An isoleucine on a helix of the target, a DUF2795 domain-containing protein from Micrococcales, sits in a largely nonpolar patch bordered by charged residues. The binder facing it is a nanobody. All structures and binding effects here are computed, and only experiments could confirm them.

The target sequence is: MSTVHGAGGADPEATLAADLAGLRVALAEHPFPTRQDDLIAACIGRGVPARLCCRLSRLTRTREYASMAEVCADIVRVEEEAHALDG

The starting nanobody is: QVQLQESGGGLVQAGGSLRLSCTYSGQISSIRILGWFRQAPGKERETVATIWVSSGSTQYADAVKGRFTISRDNAKDTVYLEMNSLKPEDTAVYYCASFNIDSRGDASINWGQGTQVTVSS

Predicted structure:
Amino acid sequence: MSTVHGAGGADPEATLAADLAGLRVALAEHPFPTRQDDLIAACIGRGVPARLCCRLSRLTRTREYASMAEVCADIVRVEEEAHALDG
Amino acid sequence: QVQLQESGGGLVQAGGSLRLSCTYSGQISSIRILGWFRQAPGKERETVATIWVSSGSTQYADAVKGRFTISRDNAKDTVYLEMNSLKPEDTAVYYCASFNIDSRGDASINWGQGTQVTVSS
Repeated sequence: MSTVHGAGGADPEATLAADLAGLRVALAEHPFPTRQDDLIAACIGRGVPARLCCRLSRLTRTREYASMAEVCADIVRVEEEAHALDG
Repeated sequence: QVQLQESGGGLVQAGGSLRLSCTYSGQISSIRILGWFRQAPGKERETVATIWVSSGSTQYADAVKGRFTISRDNAKDTVYLEMNSLKPEDTAVYYCASFNIDSRGDASINWGQGTQVTVSS
């Protein structure tokens, strides 16, 4: 059963922060350097909420990430760009 | 929703070969990634191989590189795992999974029921 998304007072910035925290936990022992495909596969295998995999799926496939901080920064950049384009 | 059904598992001698199949159905236009995962008794589930539906780009776990090949037949709505040079450590239940994004942008993950692969020495 899917939950009601966007109902109530969910803040997009708070939701992003929670998703990043969840990703940090899920990928705490993930080896670096890494790429999008490895990140998504690891997250699917660990059974994380699909929303977190969705955050990763929006990253550039060819970029190599040296750390989780770089991954999180890029997720933030993609979210900011999506908001700018949608108005 | 996407439904997934694995087949092709069995008992095979070390050094042998086996091909697993996974037929997918339902909202198949939503599928972005198809993958094979495995779980041995007492171990965590691990990634084996994935394929991006749109580009055909593939990824493999280090333990299977050069031995396993993931491929997709669009006409049959089937993803395959060709396993060569099998080792006893490849013994596991193998699962097919899909990562989906529907037309509303909602993400989901669907799993098959699994197929047993046993590699005897």

Numbering runs sequentially along each chain, with no antibody scheme. The isoleucine is target Ile44, met by binder Phe37, Ile109 and Trp111. The binder's CDR2 loop reaches target Asp37 and Arg61, while CDR3 covers target Ala50, Cys53 and Cys54. Each step makes mutations in the parent sequence, the best binder so far, and is judged against it.

Do T50K, W52G and S55K in CDR2 strengthen the binder's hold? No, predicted binding gets far weaker. In the parent sequence, Thr50 rests on target Ala41, Ser55 grazes target Arg61, and Trp52 spans target Gln36, Asp37, Ile40 and Arg61, hydrogen bonding to Asp37. The variant cannot be placed reliably. Losing the ring and adding positive charge near an arginine could both contribute.

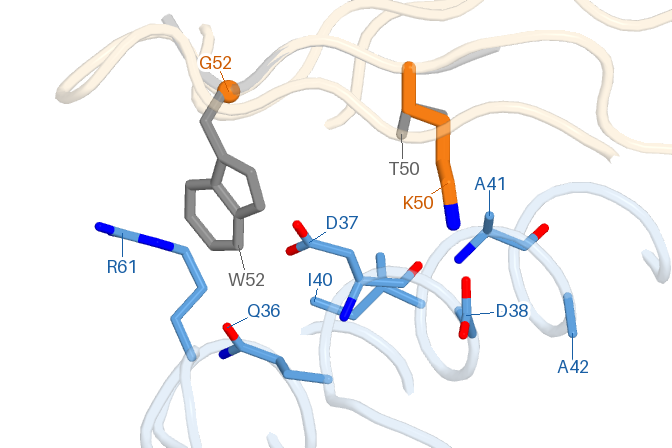
W52G and T50K are laid onto the parent pose, with old side chains gray, new ones orange and target residues, including Asp37, Ala41 and Arg61, blue. Throughout, dashed lines are the polar contacts of just the one model drawn; some don't hold up in repeat predictions, and the text doesn't count them.

With T50S alone, is binding increased, decreased or unchanged? Decreased, in the prediction. Serine keeps the hydroxyl but drops a methyl group, which may help threonine fit against target Ala41, and no dependable pose emerges.

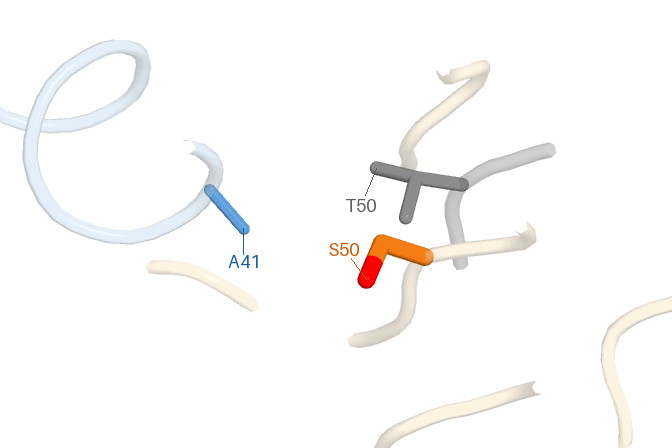
T50S is shown beside target Ala41.

What is the expected effect of S57E in CDR2? Essentially none, so the parent sequence stays. Binder Ser57 only brushes target Asp37. Glutamate forms salt bridges with target Arg35 and Arg61 but approaches the negative Asp37, so attraction and repulsion may cancel.

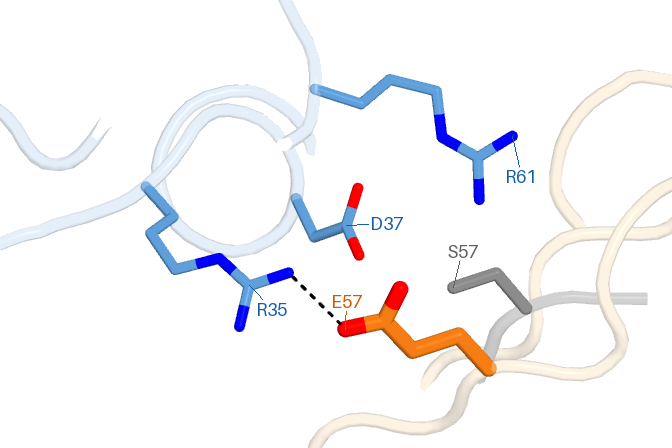
S57E is shown with target Arg35, Asp37 and Arg61.

Is T50L predicted to strengthen or weaken binding? To weaken it. Threonine's contact with target Ala41 gives way to an uncertain pose. Leucine is larger and has no hydroxyl, and either difference could matter.

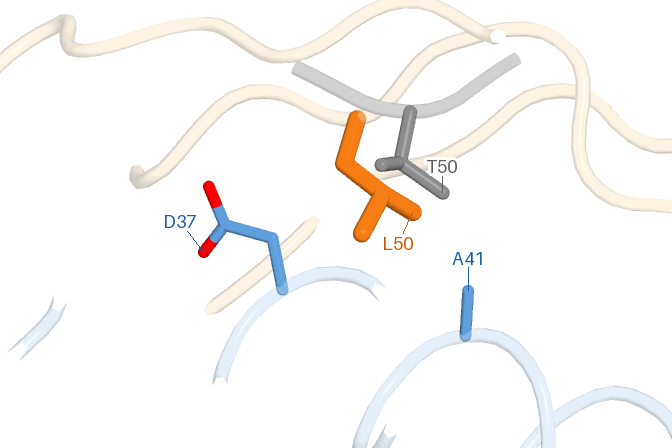
T50L appears near target Asp37 and Ala41.

Do S55T, F99S and S108G tighten the hold? No, computed binding is far weaker, with no trustworthy pose. In the parent CDR3, Phe99 lies against target Cys53, Cys54 and Ser57, whereas the replaced serines hardly reach the target. Losing that nonpolar cover is a likely cause, though it is not isolated here.

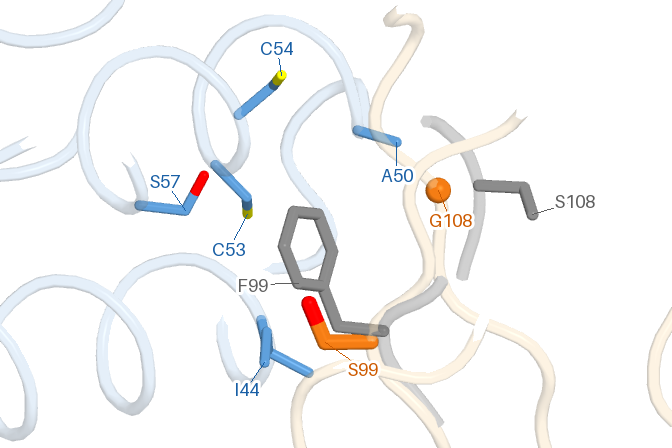
F99S and S108G are laid onto the parent pose near target Ala50, Cys53 and Cys54.

Does I33Q in CDR1 leave binding increased, decreased or unchanged? Decreased, as modelled. Binder Ile33 nestles against target Ile40, and the variant has no clear placement. A polar amide probably makes a poor partner for that hydrocarbon surface.

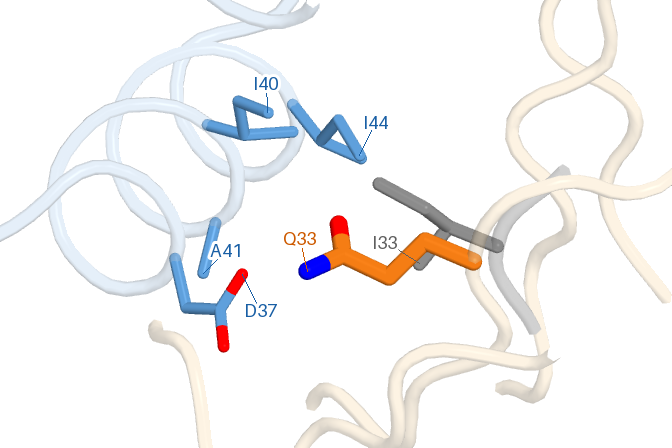
I33Q is shown with target Ile40 and Ile44.

What should we expect from W52Y, S57H and S108I? They are expected to diminish binding. Binder Tyr52 keeps only target Asp37 from tryptophan's broad footprint. Binder His57 gains packing and a hydrogen bond with that aspartate, and Ile108, like the serine before it, just skims target Ala50. The gains apparently do not repay the lost coverage.

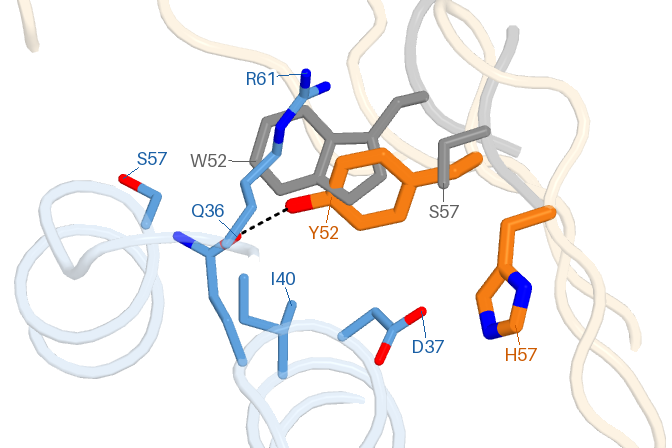
W52Y and S57H appear with target Gln36, Asp37, Ile40 and Arg61.

Is S57N predicted to strengthen or weaken binding? Neither; it stays about the same. The binder trades a glancing contact with target Asp37 for one with target Arg61, and the starting design remains the parent sequence.

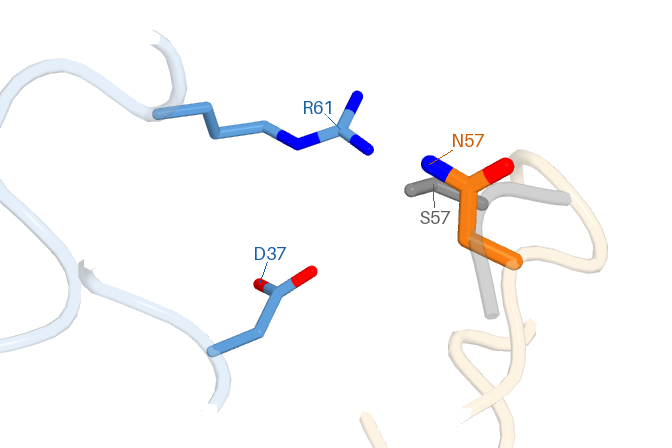
S57N is shown with target Asp37 and Arg61.

Does R32I in CDR1 strengthen the hold? Yes, predicted binding improves, and R32I joins the parent sequence. Neither arginine nor isoleucine touches the target consistently here, so the contacts do not explain the gain.

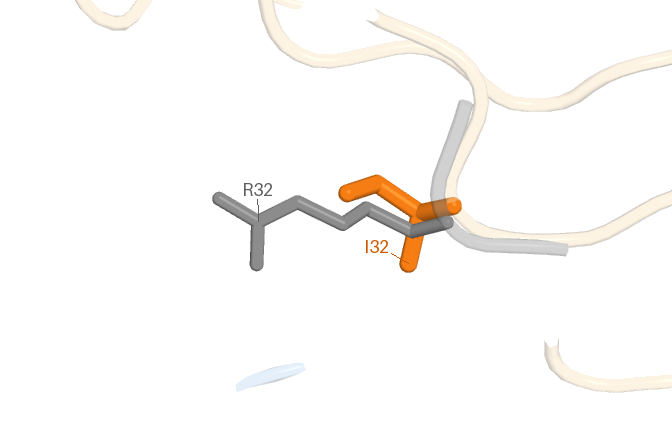
R32I is shown with no target residue close enough to draw.

With F99V and A107V in CDR3, is binding increased, decreased or unchanged? Greatly decreased, by prediction, and the pose is unresolved. Valine may be too short to replace binder Phe99 against the target cysteines, or too bulky where binder Ala107 meets target Ala50 and Cys54.

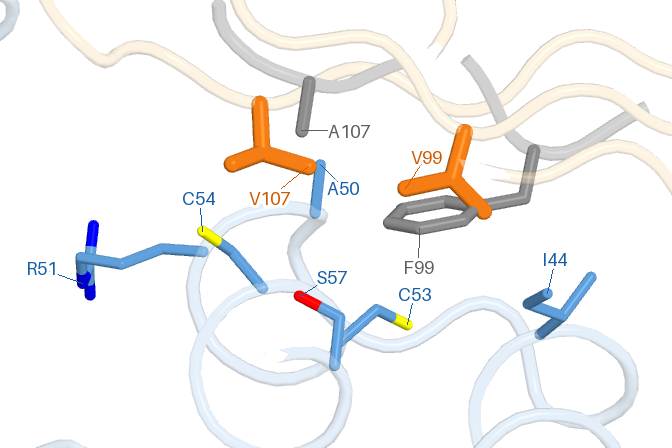
F99V and A107V appear with target Ala50, Cys53 and Cys54.

What is the expected effect of F99L? It is expected to enhance binding, and it is carried forward. Leucine keeps target Cys53 but gives up target Cys54 and Ser57. Binder Ile101 picks up that Cys54, and binder Trp52 gains target Ser57 while leaving Gln36. A smaller, still nonpolar side chain may let the neighbouring loops settle better.

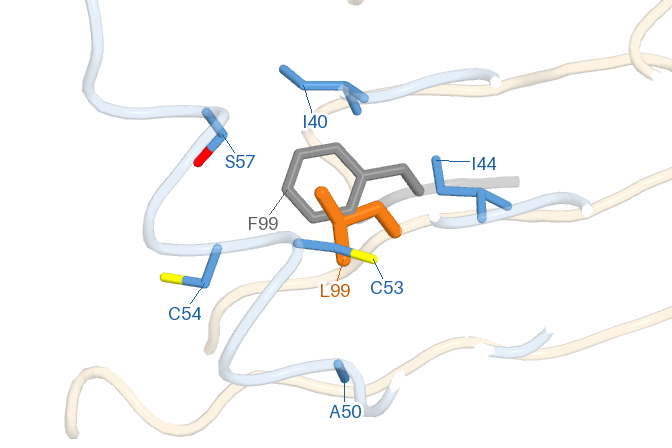
F99L is shown with target Cys53, Cys54 and Ser57.

Is R104K in CDR3 predicted to strengthen or weaken binding? Neither, and it is not kept. The positive charge is preserved, and neither side chain makes lasting contact with the target.

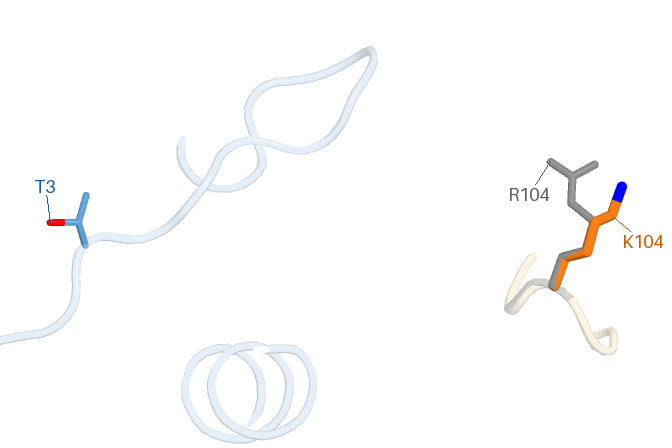
R104K appears near target Thr3.

Do G105V, D106F and S108G strengthen the hold? No, modelled binding falls sharply, with no reliable placement. In the parent sequence, Gly105 skims target Met1 and Arg58, Ser108 skims target Ala50, and Asp106 has no stable target partner. Such light contacts explain little, though moving a glycine could reshape CDR3.

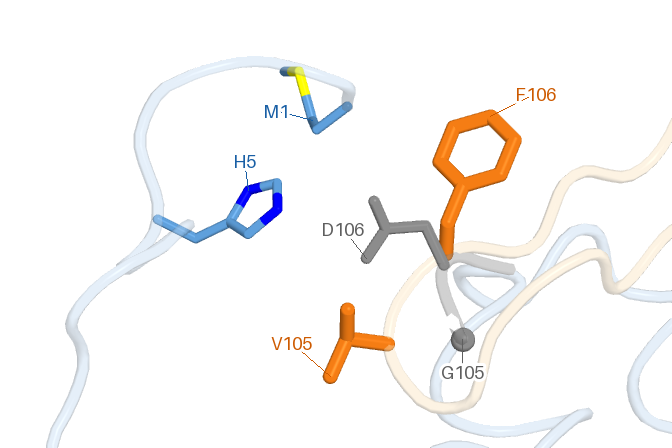
G105V and D106F are shown with target Met1 and His5.

After A107M and I109L, is binding increased, decreased or unchanged? Greatly decreased, as computed. Binder Ala107 fits against target Ala50 and Cys54, and binder Ile109 against target Ile44, Ala50 and Cys53. The variant finds no convincing pose, perhaps because methionine overfills the alanine's space, although this pair cannot separate the mutations.

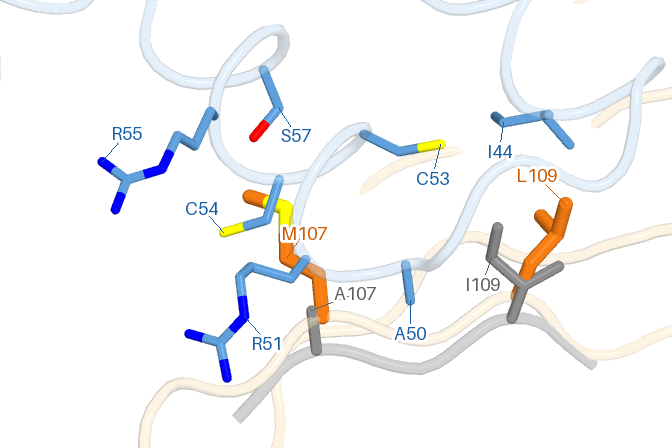
A107M and I109L are laid onto the parent pose near target Ile44, Ala50 and Cys54.

What effect should T50V have? It is expected to diminish binding greatly. Valine still meets target Ala41, while target Ile44 loses binder Ile109 and gains binder Ile33 and Leu99. Since valine nearly matches threonine in shape, the hydroxyl seems to matter, although no hydrogen bond from it to the target is seen.

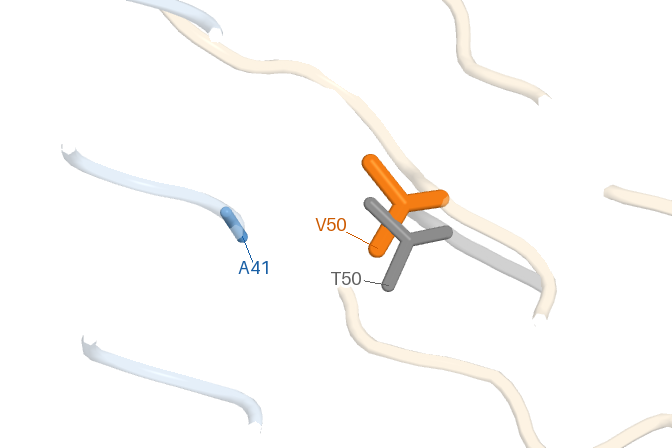
T50V is shown beside target Ala41.

Is T50A predicted to strengthen or weaken binding? To weaken it greatly. Alanine loses the contact with target Ala41, though binder Leu99 gains target Ile44. Taken with serine, leucine and valine, this suggests that the position needs threonine's shape and hydroxyl together.

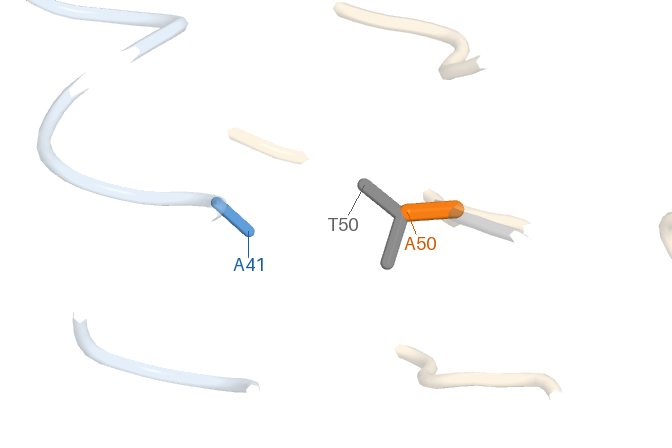
T50A is shown beside target Ala41.

Do S55D and I101S strengthen the hold? Yes, predicted binding improves, and both enter the parent sequence. Binder position 55, lately without a steady contact, now forms a salt bridge with target Arg61. Binder Ser101 only grazes target Cys54, where isoleucine sat snugly, and binder Leu99 spreads onto target Ile44, Ala50 and Cys54. Charge pairing, repacking or both may be responsible.

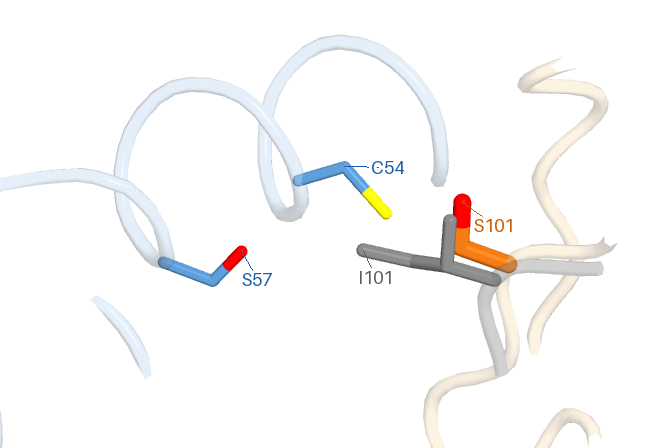
I101S appears with target Cys54 and Ser57.

With I109L alone, is binding increased, decreased or unchanged? About unchanged in the prediction, so isoleucine stays. Leucine keeps target Ile44 and exchanges Ala50 for Gly47, while binder Leu99 loses target Ile40. This tolerance points to A107M as the trouble in the earlier pair, though the parent sequence has since changed.

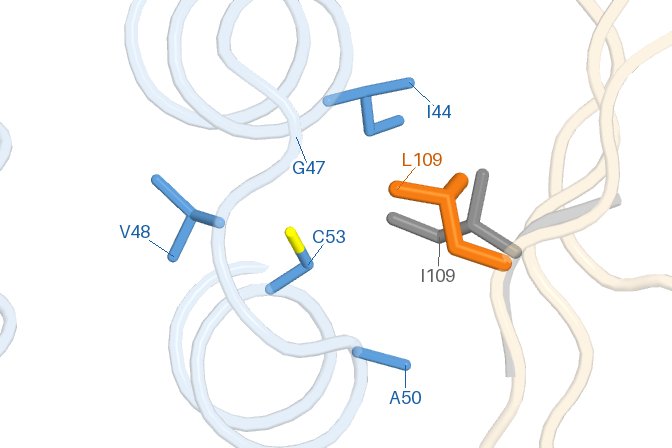
I109L is shown with target Ile44, Gly47 and Ala50.

What is the expected effect of S54D, T58K and D106H? They are expected to enhance binding, and all are kept. Binder Asp54 turns a faint contact with target Arg61 into a salt bridge, and binder Trp52 gains packing against target Ile40. Binder position 58 still only brushes target Asp37, and position 106 stays unengaged. The salt bridge is a plausible cause, but no variant isolates it.

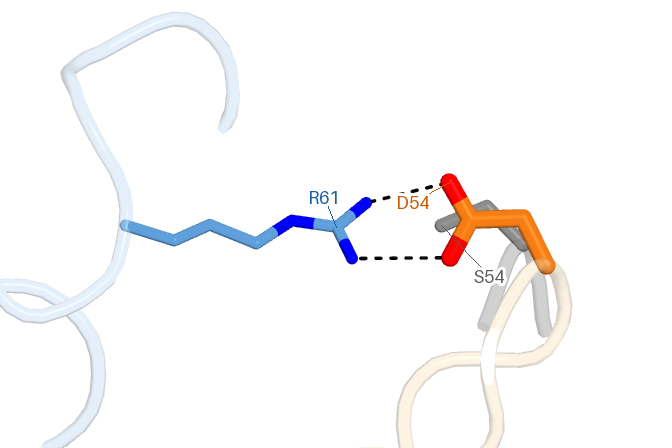
S54D is shown beside target Arg61.

The best design carries R32I, S54D, S55D, T58K, F99L, I101S and D106H. It has a confidently modelled interface and is predicted to bind far better than the start.

Its sequence is: QVQLQESGGGLVQAGGSLRLSCTYSGQISSIIILGWFRQAPGKERETVATIWVDDGSKQYADAVKGRFTISRDNAKDTVYLEMNSLKPEDTAVYYCASLNSDSRGHASINWGQGTQVTVSS

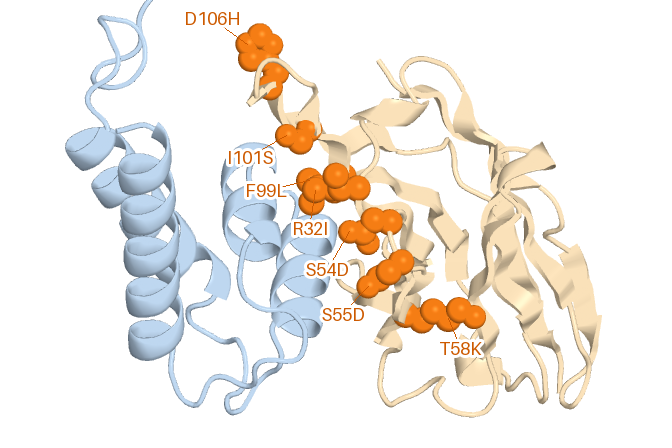
The whole complex shows the target in pale blue and the binder in pale orange, with side chains that differ from the start as orange spheres.

For this target, the predictions favor a closely fitted nonpolar centre with negative charge at one edge. Binder Phe37, Leu99, Ile109 and Trp111 surround target Ile44, while binder Ile33 and the broad ring of Trp52 cover target Ile40. Leucine is preferred to phenylalanine at binder position 99, position 109 accepts isoleucine or leucine, and position 107 appears to need something as small as alanine. At the rim, binder Asp54 and Asp55 pair with target Arg61, binder Gln59 hydrogen bonds to target Asp38, and binder Arg45 and Thr47 bond to the target backbone. Isoleucine at binder position 32 is also favored, for reasons the contacts do not reveal.

The predictions disfavor replacing binder Thr50, even conservatively, or putting a polar residue such as glutamine at 33. With less certainty, because those mutations come in groups, they also argue against shrinking Trp52, cutting position 99 down to serine or valine, enlarging Ala107, and moving the glycine in CDR3.